# A nanobody on the strands and loops of a glutaredoxin domain

The surface covered by this nanobody, on a glutaredoxin domain-containing protein from an Actinomycetes bacterium, centred on several β-strands, flanked by a helix and a lysine-rich loop. All structures and changes in binding described here came from computation, not experiment.

Target sequence: MNNNYYIDSIILENCPYSIKAENLLKKHNIPINIITVDHDNKHKYKTSQINSFPQLYLKNKLKKDSLLLGGYDDLNYVFTKFKNKQITNKNITQFMNKYKWAKKPTLRLIQLINNNIYE

Starting nanobody: EVQLVESGGGLVQPGGSLRLSCVGSGRVVSTHGMGWYRQAPGQEPEFLARIFYNDIKEYADSVKGRFTISRDLAKSTVYLQMDYLKPEDTAVYYCNALGTGPTDAAWGQGTQVTVSS

In silico complex, binder last:
């Protein structure tokens, strides 16, 4: 299946939640793109949509589209719901309603966290 | 500003080997997914290989087993070792760094590889 997506991670040095997010992705062998931000530069990465760390995005390798996933708690919840789990349309719809994510990027995220095995 | 400079291209006989290098600015090689693509005249660009921050590697089926991606973080360099080269491997080879944060993907200018008798 198509694996044109990756997790882009903006993490803050010495931040417990940033460390947890990186470790979760490494533990599950998820391809990681990473920027480590020091405390002097953290203000450069704050946006209207997220002003804390980590900042996790699902990005396309070739196109400019991206989806803000959120921080560690959001990433962990995705893994809890969908890593090595039975995937049903009901579960996907419930998740999409909570996060207001479109169906296609949600399915690509689920595929990515299952190492593209769950097509 | 991410900058990527490829080198190591040239003329090689069928069955030969080449190693391409891509030097990246700053910490890009250690933090970004780094990849190689190629494009022959009149063809669409073709993905070849990529290596990520956590050393996960991807290869296109067309080159799996013949091409090997690696990096040397101390030299800020990504390599593409190309073995058992064939005339159809003739192309311009490009280094690529995936975008991170607000940054779009970056590309080098390319290096020519010609496989011919």

Numbering runs sequentially along each chain rather than following an antibody scheme. Initially, the binder's CDR1 and CDR2 lay along target residues N29 to I34, with CDR2 also reaching the helix at E22 and K26. CDR3 crossed the target's strands at Y6, D8, N33 and I35 and met its loop at K61 and K64.

## G101->Y and D104->T

With G101->Y and D104->T in CDR3, the design ranked better than the start. Y101 kept glycine's backbone hydrogen bond to target D8 and added packing against Y57, while the backbone bond to target K59 passed to binder T103. T104 still touched target K64 but gave up the salt bridge. New aromatic packing may have outweighed this and a few losses elsewhere, though neither substitution was tested alone. Both were carried forward.

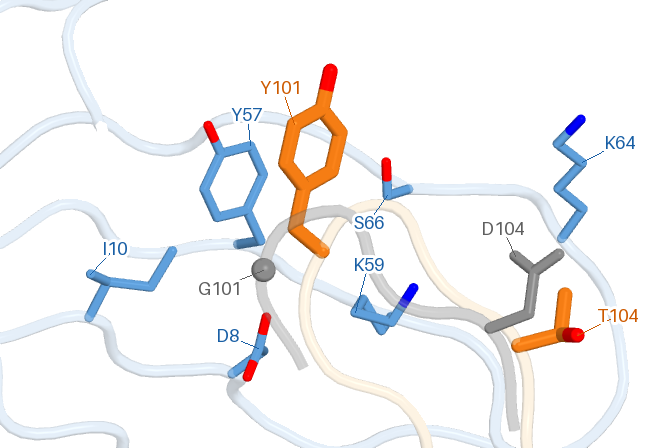
G101->Y and D104->T near target D8, Y57, K59 and K64, with old side chains gray, new ones orange and target residues blue. Only one of the repeated predictions is pictured each time, with dashes for its possible hydrogen bonds; the text follows the consensus of the predictions, so the two can differ.

## Y53->I and G99->Y

Combining Y53->I in CDR2 with G99->Y in CDR3 made binding far less likely, by the model, and no reliable pose emerged. Y53 had hydrogen-bonded to target E22, which isoleucine's side chain cannot do. G99 had bonded through its backbone to target Y6 and N33, where a ring might not fit. Either substitution could have been responsible.

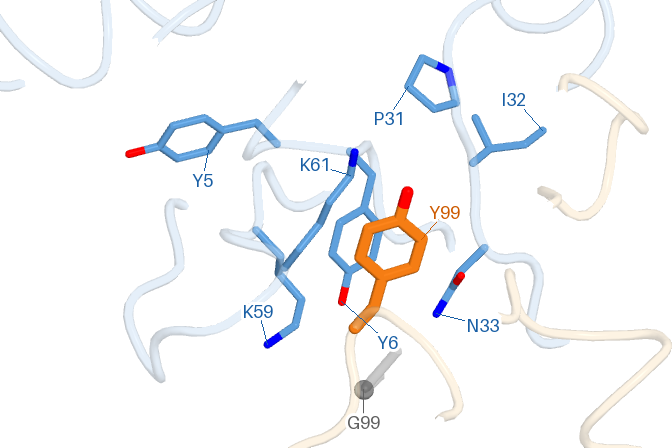
G99->Y laid onto the earlier design's pose, near target Y6, N33 and K59.

## L98->E and G99->H

The CDR3 pair L98->E and G99->H brought a large predicted loss, leaving the binder's placement uncertain. Leucine had rested against target Y6 and K61. Although glutamate might pair with the lysine, it offers less nonpolar surface, and histidine added bulk where glycine had lain close to the strands.

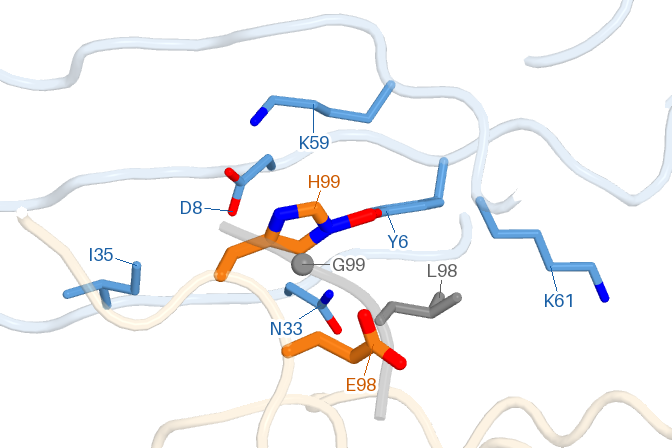
L98->E and G99->H near target Y6, N33 and K61.

## Y53->R and Y101->R

The design bearing Y53->R and Y101->R was expected to be a much weaker binder and could not be placed with confidence. The tyrosines had packed against target I32 and I34, and Y57, respectively. Flexible, charged arginines probably replaced those rings poorly, despite the target's nearby acidic E22 and D8.

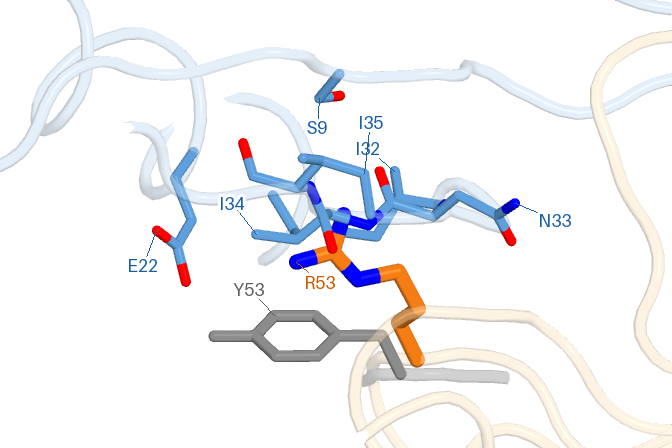
Y53->R superimposed on the earlier design's pose, near target E22, I32 and I34.

## T31->S and G99->Y

Pairing T31->S in CDR1 with G99->Y was predicted to be strongly deleterious. Serine preserved the backbone bond to target I34. Y99, however, exchanged glycine's backbone bonds to target Y6 and N33 for one to K59, and binder Y101 lost contact with target Y57. Although binder T100 gained contacts, the pattern suggested that the ring had displaced CDR3. A contribution from serine could not be excluded.

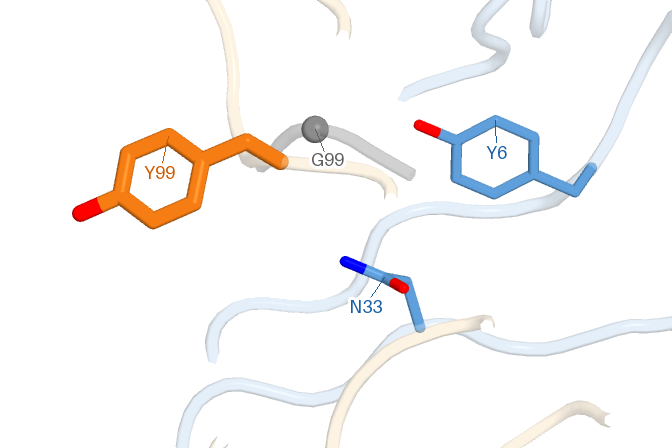
G99->Y beside target Y6 and N33.

## T100->H

T100->H in CDR3 gave a predicted gain. In the best design so far, threonine had only packed against target I35. Histidine hydrogen-bonded to target D8 and N33 and lay against both, as well as I34 and I35. Its flat ring can donate and accept hydrogen bonds, which plausibly suited this partly polar patch. The substitution joined Y101 and T104 in the best design so far.

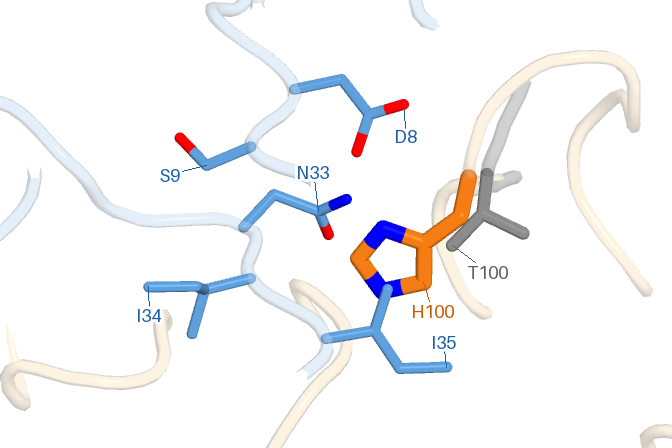
T100->H among target D8, N33, I34 and I35.

## N54->F

With N54->F in CDR2, the design ranked worse. Asparagine had hydrogen-bonded to the backbone of target I30 and I32. Phenylalanine kept the packing on I32 and reached the target helix at E22, L25 and K26, but made neither bond. Broader contact apparently did not repay the loss of polar partners for the backbone.

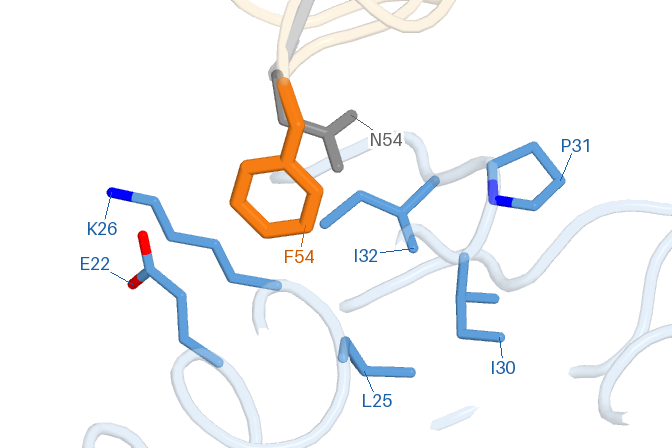
N54->F near target E22, L25, K26, I30 and I32.

## Y101->M

Y101->M was expected to weaken binding greatly. Methionine retained both the backbone bond to target D8 and the packing on Y57, so the contacts did not explain the result. Tyrosine's rigid ring or its hydroxyl may have supplied something a flexible chain could not.

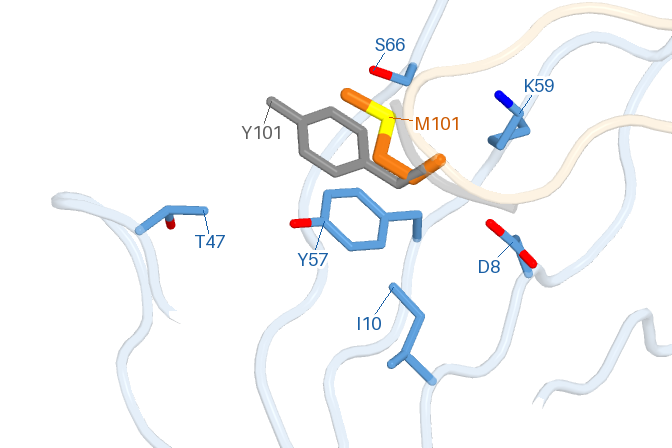
Y101->M near target D8, Y57 and K59.

## G33->D

After G33->D in CDR1, the nanobody was far less likely to bind, by the model, and had no dependable pose. The binder's glycine had made a backbone hydrogen bond to the target's N33. Such a close approach may have left no room for a side chain, particularly a charged one that would have to shed water.

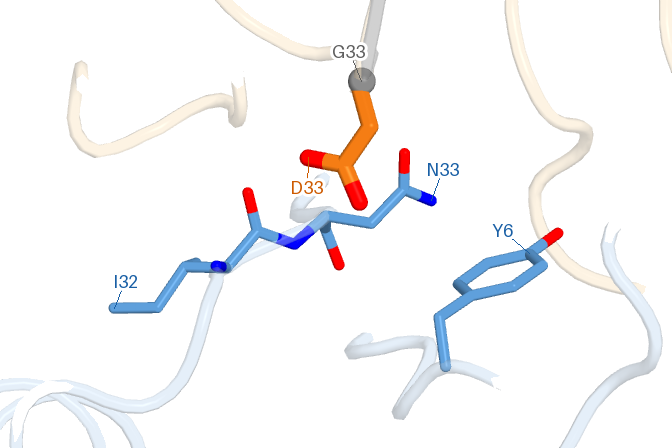
G33->D laid onto the earlier design's pose, near target Y6, I32 and N33.

## L98->Y and P102->A

Together, L98->Y and P102->A in CDR3 ranked far worse, with no trustworthy complex. Tyrosine may have been too large for leucine's place against target Y6 and K61. Proline had only grazed target K59, but replacing it could have loosened the loop. The two effects could not be separated.

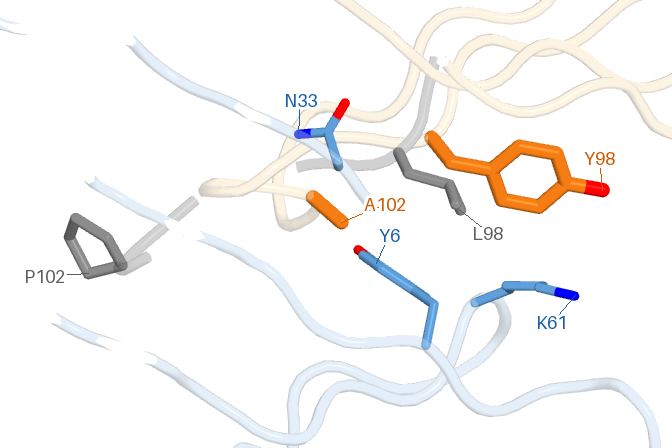
L98->Y and P102->A, with target Y6, N33 and K61.

## E58->G and H100->P

A large predicted loss followed E58->G in CDR2 and H100->P in CDR3, and the pose was unresolved. Glycine removed the carboxylate that had formed a salt bridge with target K61. Proline could not reproduce histidine's hydrogen bonds to target D8 and N33, and it also restricts the backbone. Either change might have sufficed.

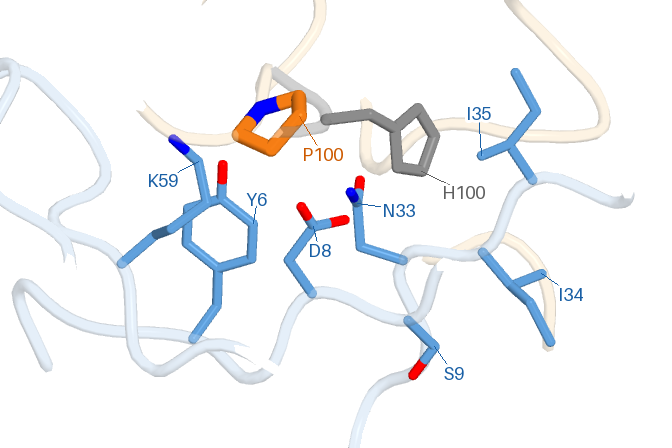
H100->P superimposed on the earlier design's pose, near target D8, N33 and I35.

## L98->I

L98->I alone was predicted to be highly deleterious and yielded no convincing pose. Isoleucine matches leucine in size and nonpolar character but branches nearer the backbone. Packing against target Y6 and K61, or the conformation of CDR3 itself, therefore seemed to depend on leucine's exact shape.

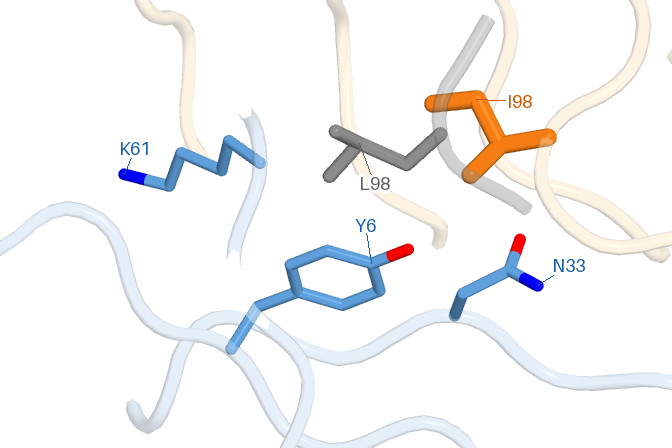
L98->I near target Y6, N33 and K61.

## Y59->W and Y101->W

The design with Y59->W in CDR2 and Y101->W ranked far worse. Binder position 59 made no lasting target contact with either ring. W101 kept its contacts with target D8 and Y57 and added T47, but CDR2 lost contacts with target P31 and I32. A larger ring may have shifted the binder, though the pairing left the cause uncertain.

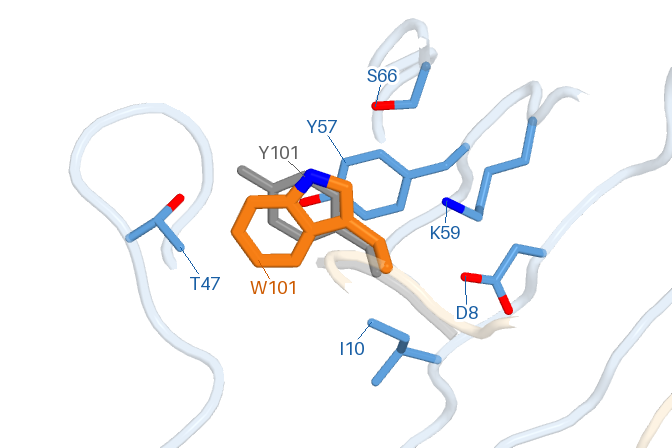
Y101->W near target D8, T47 and Y57.

## R50->Q

R50->Q in CDR2 was expected to make a much weaker binder. Arginine had sat close to the like charge of target K61, so neutral glutamine, which packed against that lysine, might have seemed preferable. Binder F52, however, left target I32 and touched Y6. Arginine may have helped organize its neighbours, but the contacts offered no firm explanation.

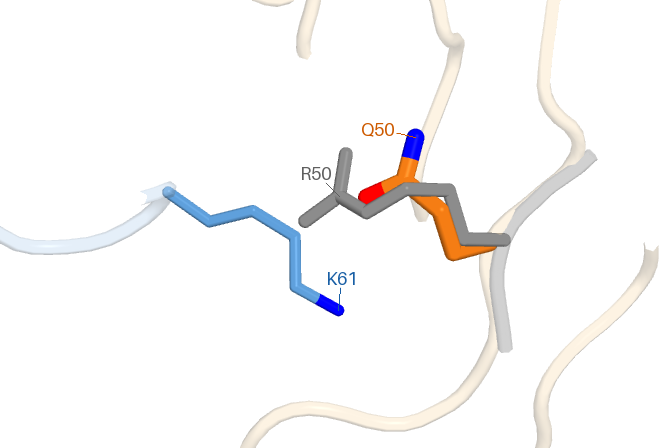
R50->Q beside target K61.

## Y101->P

Y101->P produced a large predicted loss. Proline packed against target D8, Y57 and K59, but the backbone hydrogen bond to D8 disappeared, consistent with proline's lack of an amide hydrogen. That bond was unlikely to be the whole explanation, since methionine had kept it and also fared badly. Both lacked tyrosine's aromatic ring.

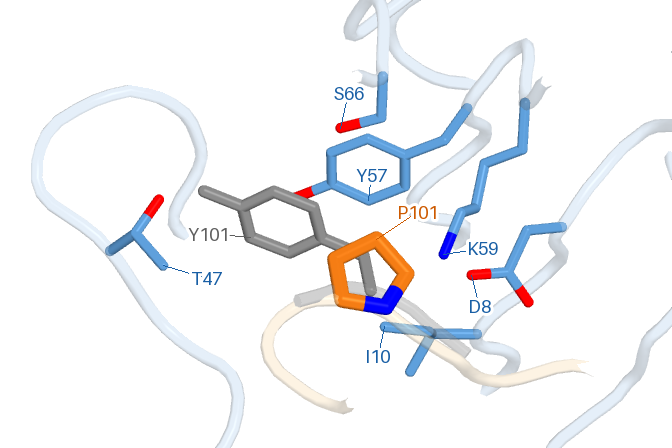
Y101->P near target D8, Y57 and K59.

## Y53->V

By the model, Y53->V left the nanobody far less likely to bind. Valine kept the backbone bond to target I32 and the packing on I34, but lost the hydrogen bond to E22 and the packing on I32. It was probably too short and nonpolar to bridge strand and helix as tyrosine had.

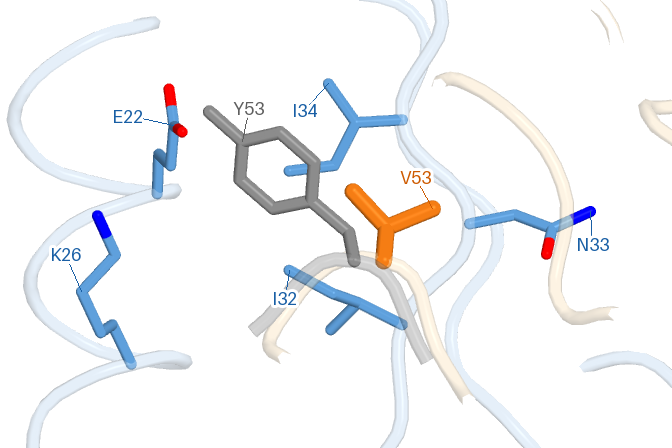
Y53->V near target E22, I32 and I34.

## A105->D

A105->D in CDR3 was predicted to be very deleterious. Alanine had only brushed target K61, and aspartate formed no persistent contact despite the nearby lysines. Elsewhere some packing was gained, but binder Y37 lost target L62 and binder H100 lost its bond to D8. The damage may thus have been indirect, through a shift of CDR3.

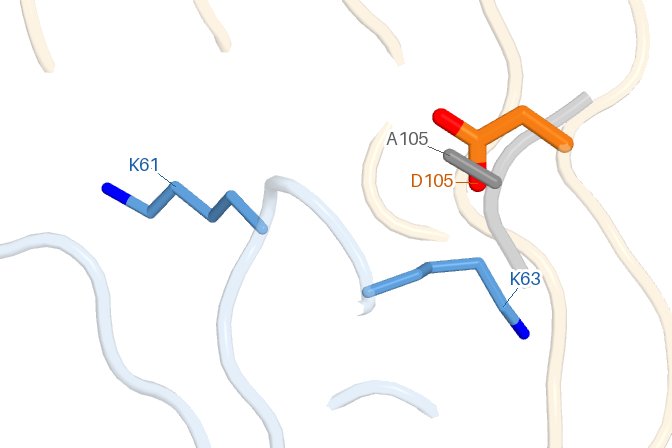
A105->D near target K61 and K63.

## What the target asks of a binder

The best design overall carried T100->H, G101->Y and D104->T. It ranked far better than the start, and its modelled interface was a confident one.

Final nanobody: EVQLVESGGGLVQPGGSLRLSCVGSGRVVSTHGMGWYRQAPGQEPEFLARIFYNDIKEYADSVKGRFTISRDLAKSTVYLQMDYLKPEDTAVYYCNALGHYPTTAAWGQGTQVTVSS

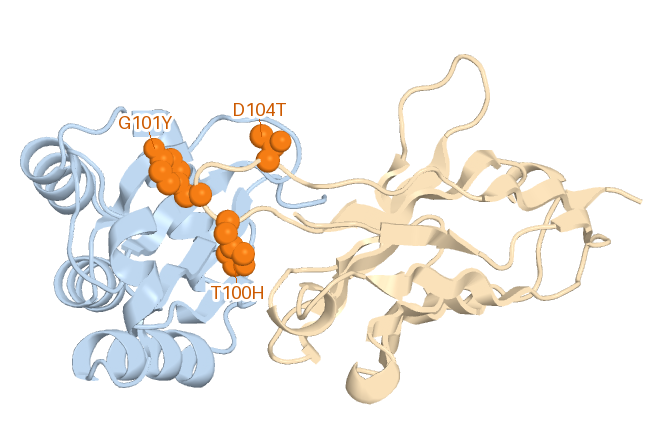
The final complex, with the target pale blue, the binder pale orange and side chains that differ from the start as orange spheres.

The predictions favored close backbone contact with the target's strands, reinforced by side chains of particular shapes. In CDR3, they favored leucine at 98 against target Y6 and K61, histidine at 100 bonding to D8 and N33, and tyrosine at 101 against Y57. Glycine appeared to suit binder positions 33 and 99, although 99 was only ever changed alongside another residue. In CDR2, the preference was for tyrosine at 53, spanning target E22, I32 and I34, and asparagine at 54, bonding to the target backbone. Binder E58 supplied a salt bridge to K61 whose value was not tested alone.

The predictions argued against adding bulk at the two glycines, introducing proline at 100 or 101, and trading hydrogen bonds for nonpolar contact. Simple charge matching was also a poor guide: removing the binder's R50 or adding aspartate at 105 brought large predicted losses beside the target's lysines, whereas the best design did without the original salt bridge to K64.